Target, large ribosomal subunit protein eL30 from Methanothrix thermoacetophila: MINIDRALRSSIRTGKVVLGSNSSLEHGLRGDAKLIIYASDCPEHVRQKLRSLEVPVYAYQSSGRDLGAACGKPFPVAALAVIEPGDSEIMALLREIRGVANE

Starting antibody Fv: VH: QVQLVQSGAEVKKPGASVKVSCKASGYTFTDYSIHWVRQAPGQGLEWMGYIYPIFGEAKYHQNFKDRVTMTRDTSISTAYMELSRLRSDDTAVYYCARGGSDPDVRAFIAYWGQGTTVTVSS VL: DIVMSQSPSSLSASVGDRVTITCKSSQSLFVDILNKNLLAWYQQKPGKSPKLLIYWGSSRLSGVPDRFSGSGSGTDFTLTISSLQPEDFATYYCQQRADGYTFGQGTKLEIK

In silico complex, binder last:
Amino acid sequence: MINIDRALRSSIRTGKVVLGSNSSLEHGLRGDAKLIIYASDCPEHVRQKLRSLEVPVYAYQSSGRDLGAACGKPFPVAALAVIEPGDSEIMALLREIRGVANE
Amino acid sequence: QVQLVQSGAEVKKPGASVKVSCKASGYTFTDYSIHWVRQAPGQGLEWMGYIYPIFGEAKYHQNFKDRVTMTRDTSISTAYMELSRLRSDDTAVYYCARGGSDPDVRAFIAYWGQGTTVTVSS
Amino acid sequence: DIVMSQSPSSLSASVGDRVTITCKSSQSLFVDILNKNLLAWYQQKPGKSPKLLIYWGSSRLSGVPDRFSGSGSGTDFTLTISSLQPEDFATYYCQQRADGYTFGQGTKLEIK
């Protein structure tokens, strides 16, 4: 199982990641988000809005509490957006998980 | 500078398929969606869908969902649009396009390929 | 789909004229979280690809002459050319991206 938590921490440290559902939606609408990640307990109405954006979306396999911890935060994170991955391999890891079926 | 260069004109019979290519240069290909927009002779612009190259995921307008396939080859920075079961009313110029480079413009289509004329006649 | 209706469908004008093209959407294009409208204007000359003029309803793209201006909000939008030049004779399209992508049917601006 590919663990994205370390790659996500690397993006936070070396790149630019915005946390929160509203921040993720805002950056997705602006067009500067490269990836959106949402937690397994993210509300459905938020998930629907995020999936309608012109941004790749990944469903994190655990809760907002776990996603928050993966970001090094003491609060739950329902969704986040990667603006700049930095030195992280998060985009490459997610490409592997999703495959290249459309190529 | 950003360039989108498309394959040449095509003449097809009804029932055939066409695959148009769009080679990108001047930027990191996997960072931006590629949109496909067509224009029938004397008509307006019709959005067909887009592909996000890093994951190869596409979204299609409902009018094309069952006949269009959008793909890409990241090794040569090229996007493709294939339209199947062609009809005479698919005769159009087909454009590939990309959002703006500046963060303020990124949400809007700003770079266009030169267009590929596809003619469907029996 | 959000329907985009442009008016007029065509118009004739002389160099130096002020022209106004309107665009109405079937739904509001205003996005509260951004405090902006998801509306763009394009110019297209015969045999050429479209060119972006205006984005966010009223922001002029770098390099576009200041005689072009966009205004309006919500469902009603206007493109104004304050003093028409010979190179401005073209077809103009509005385009929404609030829900999918939809272009207006176009407004053809011709020499009188």

Residues are numbered sequentially along each chain, not by an antibody convention. The site centres on the target's loop residue Glu54, which hydrogen-bonds to heavy-chain Ser33 and His35 and light-chain Tyr101, and forms a salt bridge with light-chain Arg97. On one side, heavy-chain CDR-H2 covers target Pro56 and the helical residues Met91, Leu94, Arg95 and Arg98. On the other, light-chain Ile33, Leu34 and Trp56 meet the target helix bearing Asn22, Glu26, Leu29 and Arg30.

All structures and effects on binding here are computed estimates, not measurements.

## Variant 1: heavy-chain 57, light-chain 56

With heavy-chain Glu57 to Arg and light-chain Trp56 to Leu, the antibody is predicted to perform worse than the running best, which is the starting design. Glu57 forms a salt bridge with target Arg98, whereas Arg57 only grazes target Val100 and Asn102. Leu56 gives up the tryptophan's contact with target Arg30. Either the reversed charge or the missing ring could be responsible.

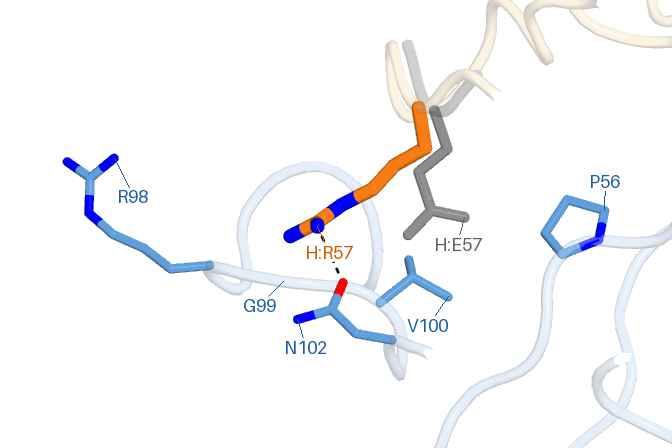
Heavy-chain Glu57 to Arg near target Arg98, Val100 and Asn102, with the old side chain gray, the new one orange and target residues blue. Only one of the repeated predictions is pictured each time, with dashes for its possible hydrogen bonds; the text goes by what most predictions agree on, which may be fewer bonds.

## Variant 2: heavy-chain 52

The change is heavy-chain Tyr52 to Phe, and the predicted hold on the target is tighter. Tyrosine rests against target Pro56, while phenylalanine also reaches Glu54 and Val55. Removing the hydroxyl probably lets the ring settle more closely along this target loop. This variant becomes the running best.

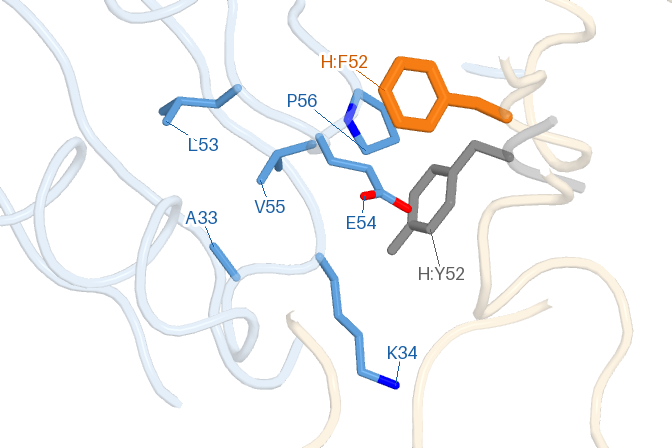
Heavy-chain Tyr52 to Phe, with target Glu54, Val55 and Pro56.

## Variant 3: heavy-chain 50

Swapped into the running best, heavy-chain Tyr50 to Ser impairs predicted binding. Tyrosine lies against target Glu54 and hydrogen-bonds to the backbone of target Leu53. Serine offers a hydrogen bond to Glu54 instead, which apparently cannot replace the ring's surface and reach.

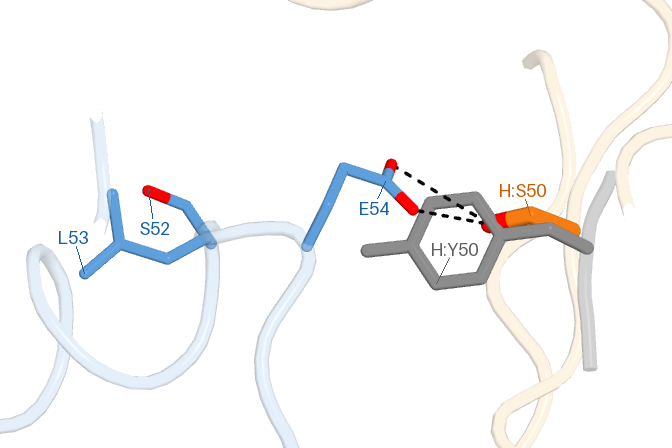
Heavy-chain Tyr50 to Ser, with target Ser52, Leu53 and Glu54.

## Variant 4: heavy-chain 50 and 106

The mutant with heavy-chain Tyr50 to Lys and Arg106 to Trp is expected to bind less avidly than the running best. Lys50 forms a salt bridge with target Glu54 and hydrogen-bonds to the neighbouring backbone. Trp106 touches target Arg30, Gly31 and Glu54 but lacks arginine's hydrogen bond to the Gly31 backbone. Heavy-chain Ser33 and His35 stop packing against Glu54, so the new contacts may come at the expense of a better existing arrangement.

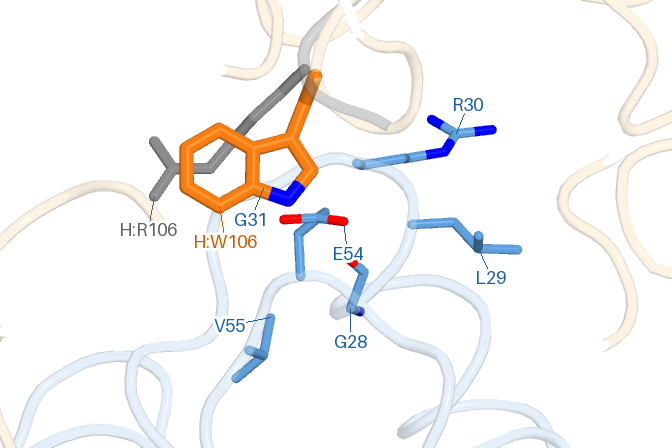
Heavy-chain Arg106 to Trp, with target Arg30, Gly31 and Glu54 and the old binder overlaid on the new pose.

## Variant 5: heavy-chain 55

The heavy-chain Phe55 to Val form is predicted to perform on a par with the running best. Valine keeps contact with target Leu94 and Arg98 but no longer reaches Leu35, Pro56 or Arg95. The ring's wider footprint therefore seems to add little. With nothing gained, Phe55 stays.

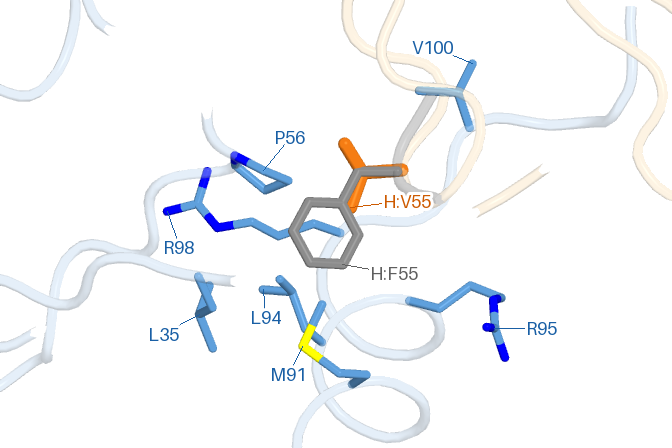
Heavy-chain Phe55 to Val, with target Leu35, Pro56, Leu94 and Arg98.

## Variant 6: heavy-chain 52, light-chain 34

Heavy-chain Phe52 to Asn comes with light-chain Leu34 to Phe, and the modelled hold is much looser. Asn52 trades packing along target Glu54, Val55 and Pro56 for a hydrogen bond to the Glu54 backbone. Phe34 loses touch with target Arg30, and the salt bridge from light-chain Arg97 to Glu54 disappears. Both sides of the site are disturbed, so neither mutation can be singled out.

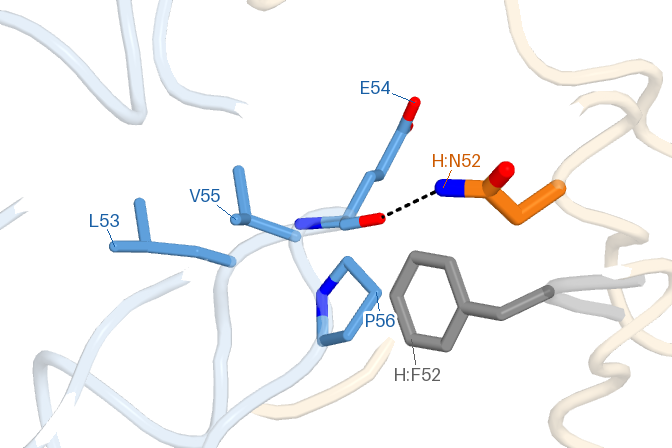
Heavy-chain Phe52 to Asn, with target Glu54, Val55 and Pro56.

## Variant 7: heavy-chain 50 and 57

Introduced together, heavy-chain Tyr50 to His and Glu57 to Arg severely impair predicted binding. His50 hydrogen-bonds to target Glu54 but loses tyrosine's packing and its bond to the target's Leu53 backbone. Arg57 merely brushes target Arg98 and Asn102, putting a like charge where there was a salt bridge. The two costs may add up.

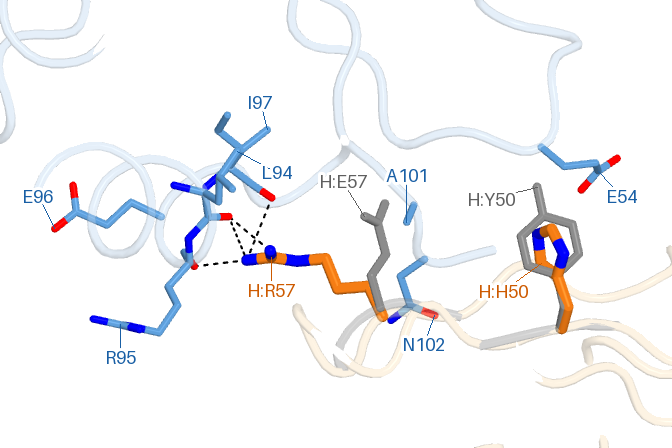
Heavy-chain Tyr50 to His and Glu57 to Arg, with target Glu54 and Asn102 and the old binder overlaid on the new pose.

## Variant 8: heavy-chain 56

The heavy-chain Gly56 to Trp mutant is expected to bind about as well as the running best. Glycine has no lasting contact with the target, and tryptophan finds Asn102 near the target's C-terminus. Extra surface at this edge appears to be worth little, and the mutation is not kept.

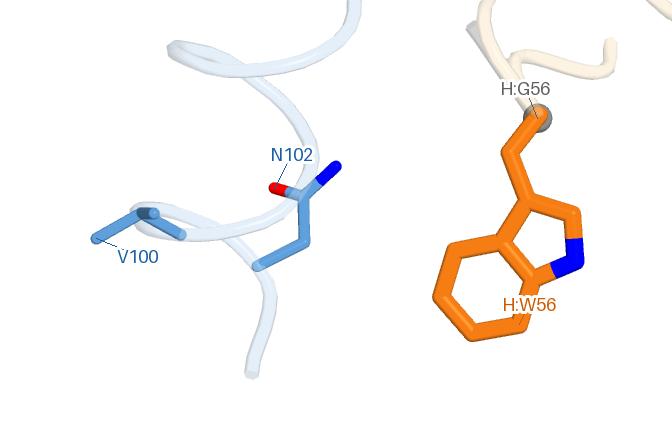
Heavy-chain Gly56 to Trp, with target Val100 and Asn102.

## Variant 9: light-chain 34

The light-chain Leu34 to Pro form is predicted to perform far worse than the running best. Leucine spans target Glu26, Leu29 and Arg30, while proline touches only Arg30. Light-chain Ile33 also loses target Leu25, and heavy-chain Arg106 loses target Gly31. Proline's short reach and constrained backbone probably spoil the fit of CDR-L1 against the helix.

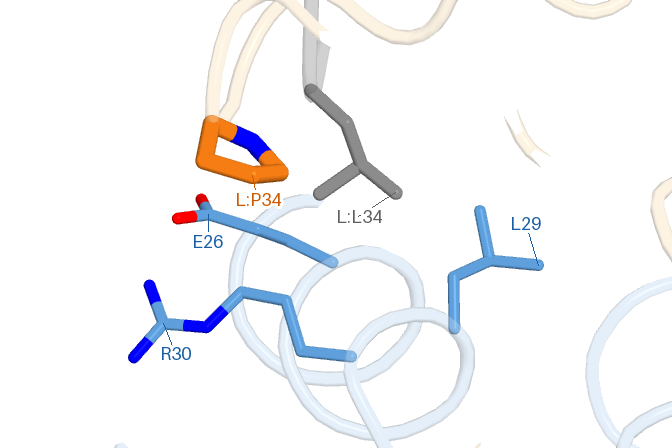
Light-chain Leu34 to Pro, with target Glu26, Leu29 and Arg30.

## Variant 10: heavy-chain 99, light-chain 34

The changes are heavy-chain Gly99 to Asn and light-chain Leu34 to Val, and the computed hold is tighter. Where glycine makes no stable contact, Asn99 joins the hydrogen bonds around target Glu54. Val34 preserves leucine's packing on target Glu26, Leu29 and Arg30, and its backbone gains a hydrogen bond to Arg30. An extra donor suits a carboxylate and a compact hydrophobe suits the helix face, so either could help. Both enter the running best.

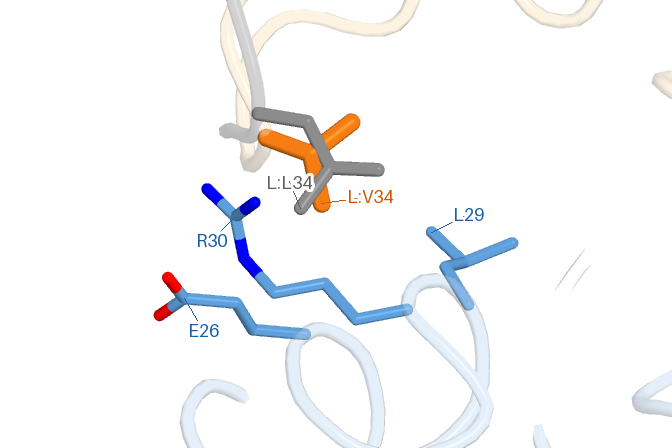
Light-chain Leu34 to Val, with target Glu26, Leu29 and Arg30.

## Variant 11: heavy-chain 50 and 52

Swapped into the running best, heavy-chain Tyr50 to Asn and Phe52 to Trp weaken predicted binding. Trp52 covers the same target loop residues as phenylalanine, but Asn50 scarcely reaches target Glu54, on which tyrosine rests. The antibody shifts, bringing heavy-chain Thr30 and Asp31 to target Arg95. Losing Tyr50 is a plausible cause, though the larger ring at 52 may contribute.

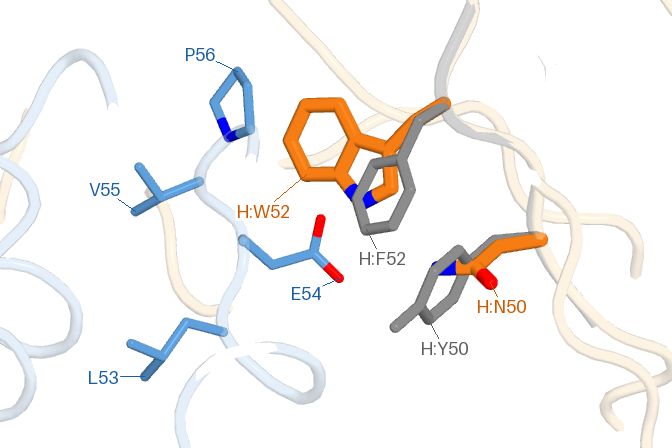
Heavy-chain Tyr50 to Asn and Phe52 to Trp, with target Leu53 through Pro56 and the old binder overlaid on the new pose.

## Variant 12: heavy-chain 52

The heavy-chain Phe52 to Val mutant is expected to bind far less avidly than the running best. Valine retains target Pro56 but not Glu54 or Val55, and heavy-chain Ser33 loses both its hydrogen bond and its packing with Glu54. This single mutation suggests that the ring both covers the target loop and supports the polar contacts beside it.

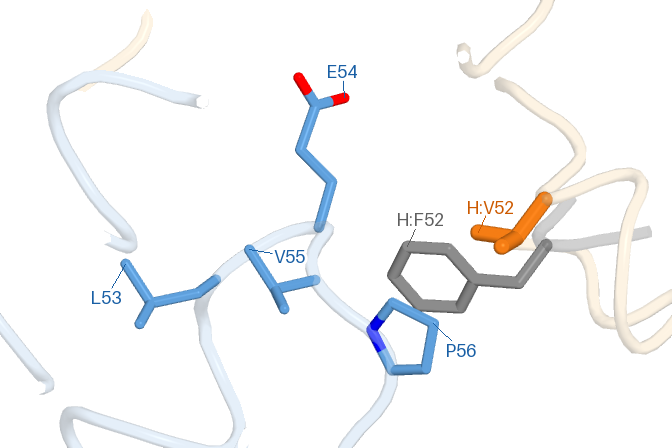
Heavy-chain Phe52 to Val, with target Glu54, Val55 and Pro56.

## Variant 13: heavy-chain 52 and 57

With heavy-chain Phe52 to Thr and Glu57 to Arg, the antibody is predicted to perform much worse than the running best. Thr52 contacts target Pro56 and Asn102 but leaves Glu54 and Val55. Arg57 exchanges the salt bridge with target Arg98 for a hydrogen bond to the target's Val100 backbone. Given the valine result, the missing ring could explain much of the drop.

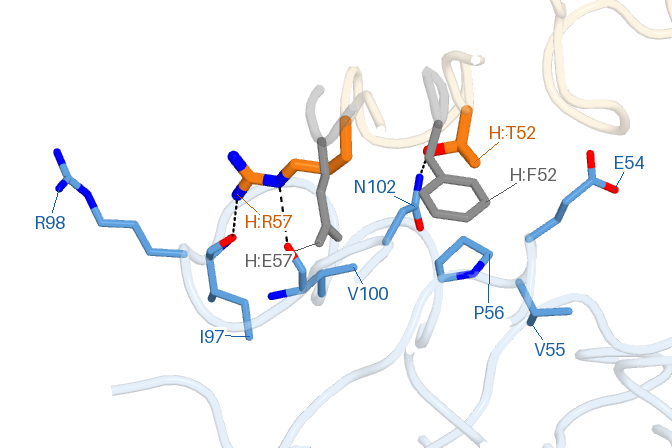
Heavy-chain Phe52 to Thr and Glu57 to Arg, with target Pro56, Arg98, Val100 and Asn102.

## Variant 14: heavy-chain 55, light-chain 56

Heavy-chain Phe55 to Asp is paired with light-chain Trp56 to Ile, and the predicted hold is far looser. Asp55 gains a salt bridge with target Arg98 but abandons Leu35, Pro56, Leu94 and Arg95. Ile56 lacks tryptophan's contact with target Arg30. Since valine is tolerated at heavy-chain 55, the likelier costs are a charge beside a hydrophobic patch, the lost tryptophan, or both.

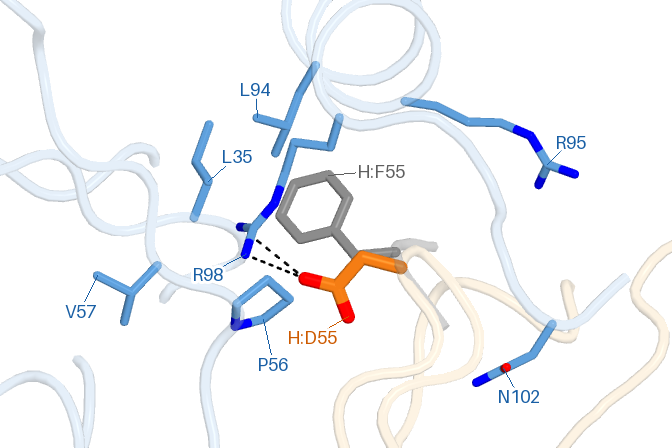
Heavy-chain Phe55 to Asp, with target Leu35, Pro56, Leu94 and Arg98.

## Variant 15: heavy-chain 54

Placed in the running best, heavy-chain Ile54 to Val leaves predicted binding essentially unchanged. Both side chains touch target Pro56 and Met91, so the extra carbon seems dispensable. The backbone hydrogen bond from light-chain Val34 to target Arg30 vanishes at no evident cost, suggesting that it too matters little. Ile54 stays.

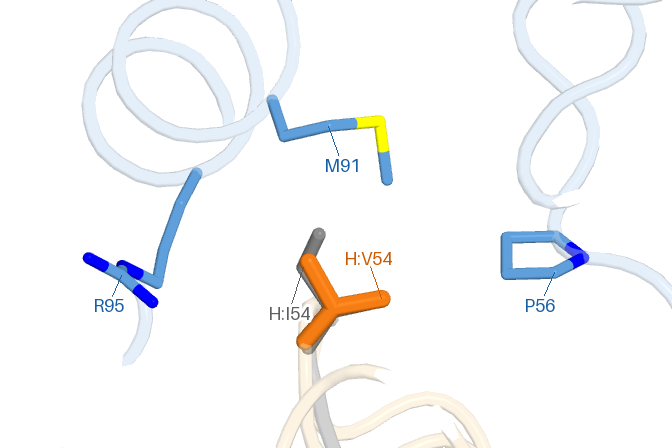
Heavy-chain Ile54 to Val, with target Pro56, Met91 and Arg95.

## Variant 16: heavy-chain 55 and 108

The mutant with heavy-chain Phe55 to Asn and Phe108 to Trp is expected to bind more avidly than the running best. Of phenylalanine's broad patch, Asn55 keeps only target Leu94, which heavy-chain Ile54 now touches too. Neither residue at 108 makes lasting contact with the target. Light-chain Lys36 no longer sits near the like-charged target Arg30, but heavy-chain Glu57 loses its salt bridge with target Arg98. These contacts do not readily explain the gain. Both mutations are carried forward.

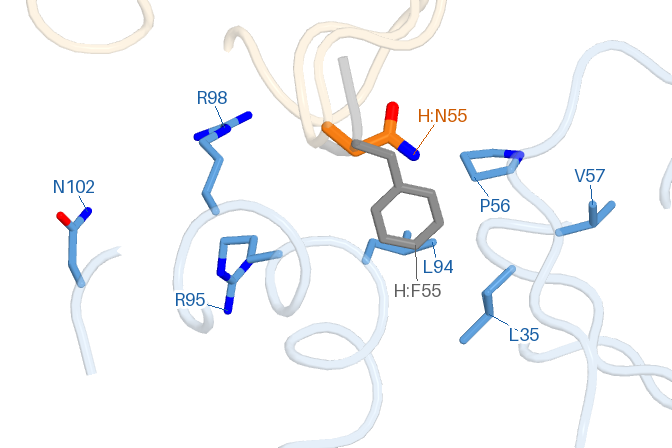
Heavy-chain Phe55 to Asn, with target Leu35, Pro56, Leu94 and Arg98.

## Variant 17: heavy-chain 54, light-chain 34

The form with heavy-chain Ile54 to Val and light-chain Val34 to Ser is predicted to perform far worse than the running best. Val54 still meets target Leu94. Ser34 only skims target Glu26 and loses Leu29 and Arg30, while light-chain Arg97 loses its salt bridge with target Glu54. Because Ile54 to Val is neutral alone, albeit in an earlier background, the small polar serine is the likelier cause.

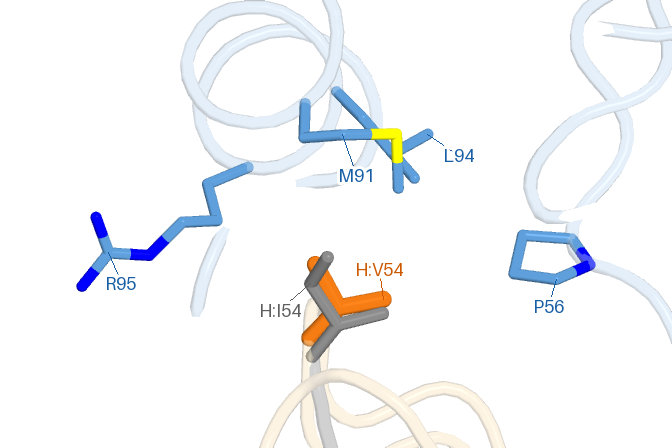
Heavy-chain Ile54 to Val, with target Pro56, Met91, Leu94 and Arg95.

## The resulting design

The overall best is variant 16, which is predicted to bind far better than the start. It carries heavy-chain Tyr52 to Phe, Phe55 to Asn, Gly99 to Asn and Phe108 to Trp, together with light-chain Leu34 to Val.

Its sequence: VH: QVQLVQSGAEVKKPGASVKVSCKASGYTFTDYSIHWVRQAPGQGLEWMGYIFPINGEAKYHQNFKDRVTMTRDTSISTAYMELSRLRSDDTAVYYCARNGSDPDVRAWIAYWGQGTTVTVSS VL: DIVMSQSPSSLSASVGDRVTITCKSSQSLFVDIVNKNLLAWYQQKPGKSPKLLIYWGSSRLSGVPDRFSGSGSGTDFTLTISSLQPEDFATYYCQQRADGYTFGQGTKLEIK

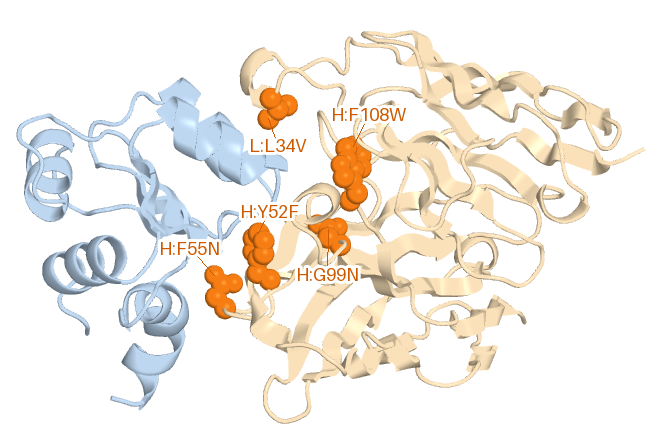
The final complex, with the target pale blue, the antibody pale orange and side chains that differ from the start as orange spheres.

## What this target wants

The predictions favor a binder that surrounds target Glu54 with polar partners: heavy-chain Ser33, His35 and Asn99, and light-chain Arg97 and Tyr101. Beside them they favor aromatic rings, Tyr at heavy-chain 50 and Phe at heavy-chain 52. Shrinking either ring to a small side chain is costly, and every replacement for Tyr50 appears in a poorer variant, even when it bonds directly to Glu54.

Against the target's Glu26, Leu29 and Arg30, the predictions favor a branched aliphatic residue, Val or Leu, at light-chain 34. Proline there fares badly, as do the paired variants carrying Ser or Phe. Light-chain Trp56 appears worth keeping against Arg30, and Arg at heavy-chain 57 worth avoiding near target Arg98, though neither position is tested alone.

Heavy-chain 54 to 56 are more forgiving, accepting Val at 54, Val or Asn at 55 and Trp at 56, although Asp at 55 remains suspect. Enlarging this edge brings no predicted gain. What the predictions favor is keeping the rings and hydrogen bonds around target Glu54 intact while the light chain stays seated on the helix.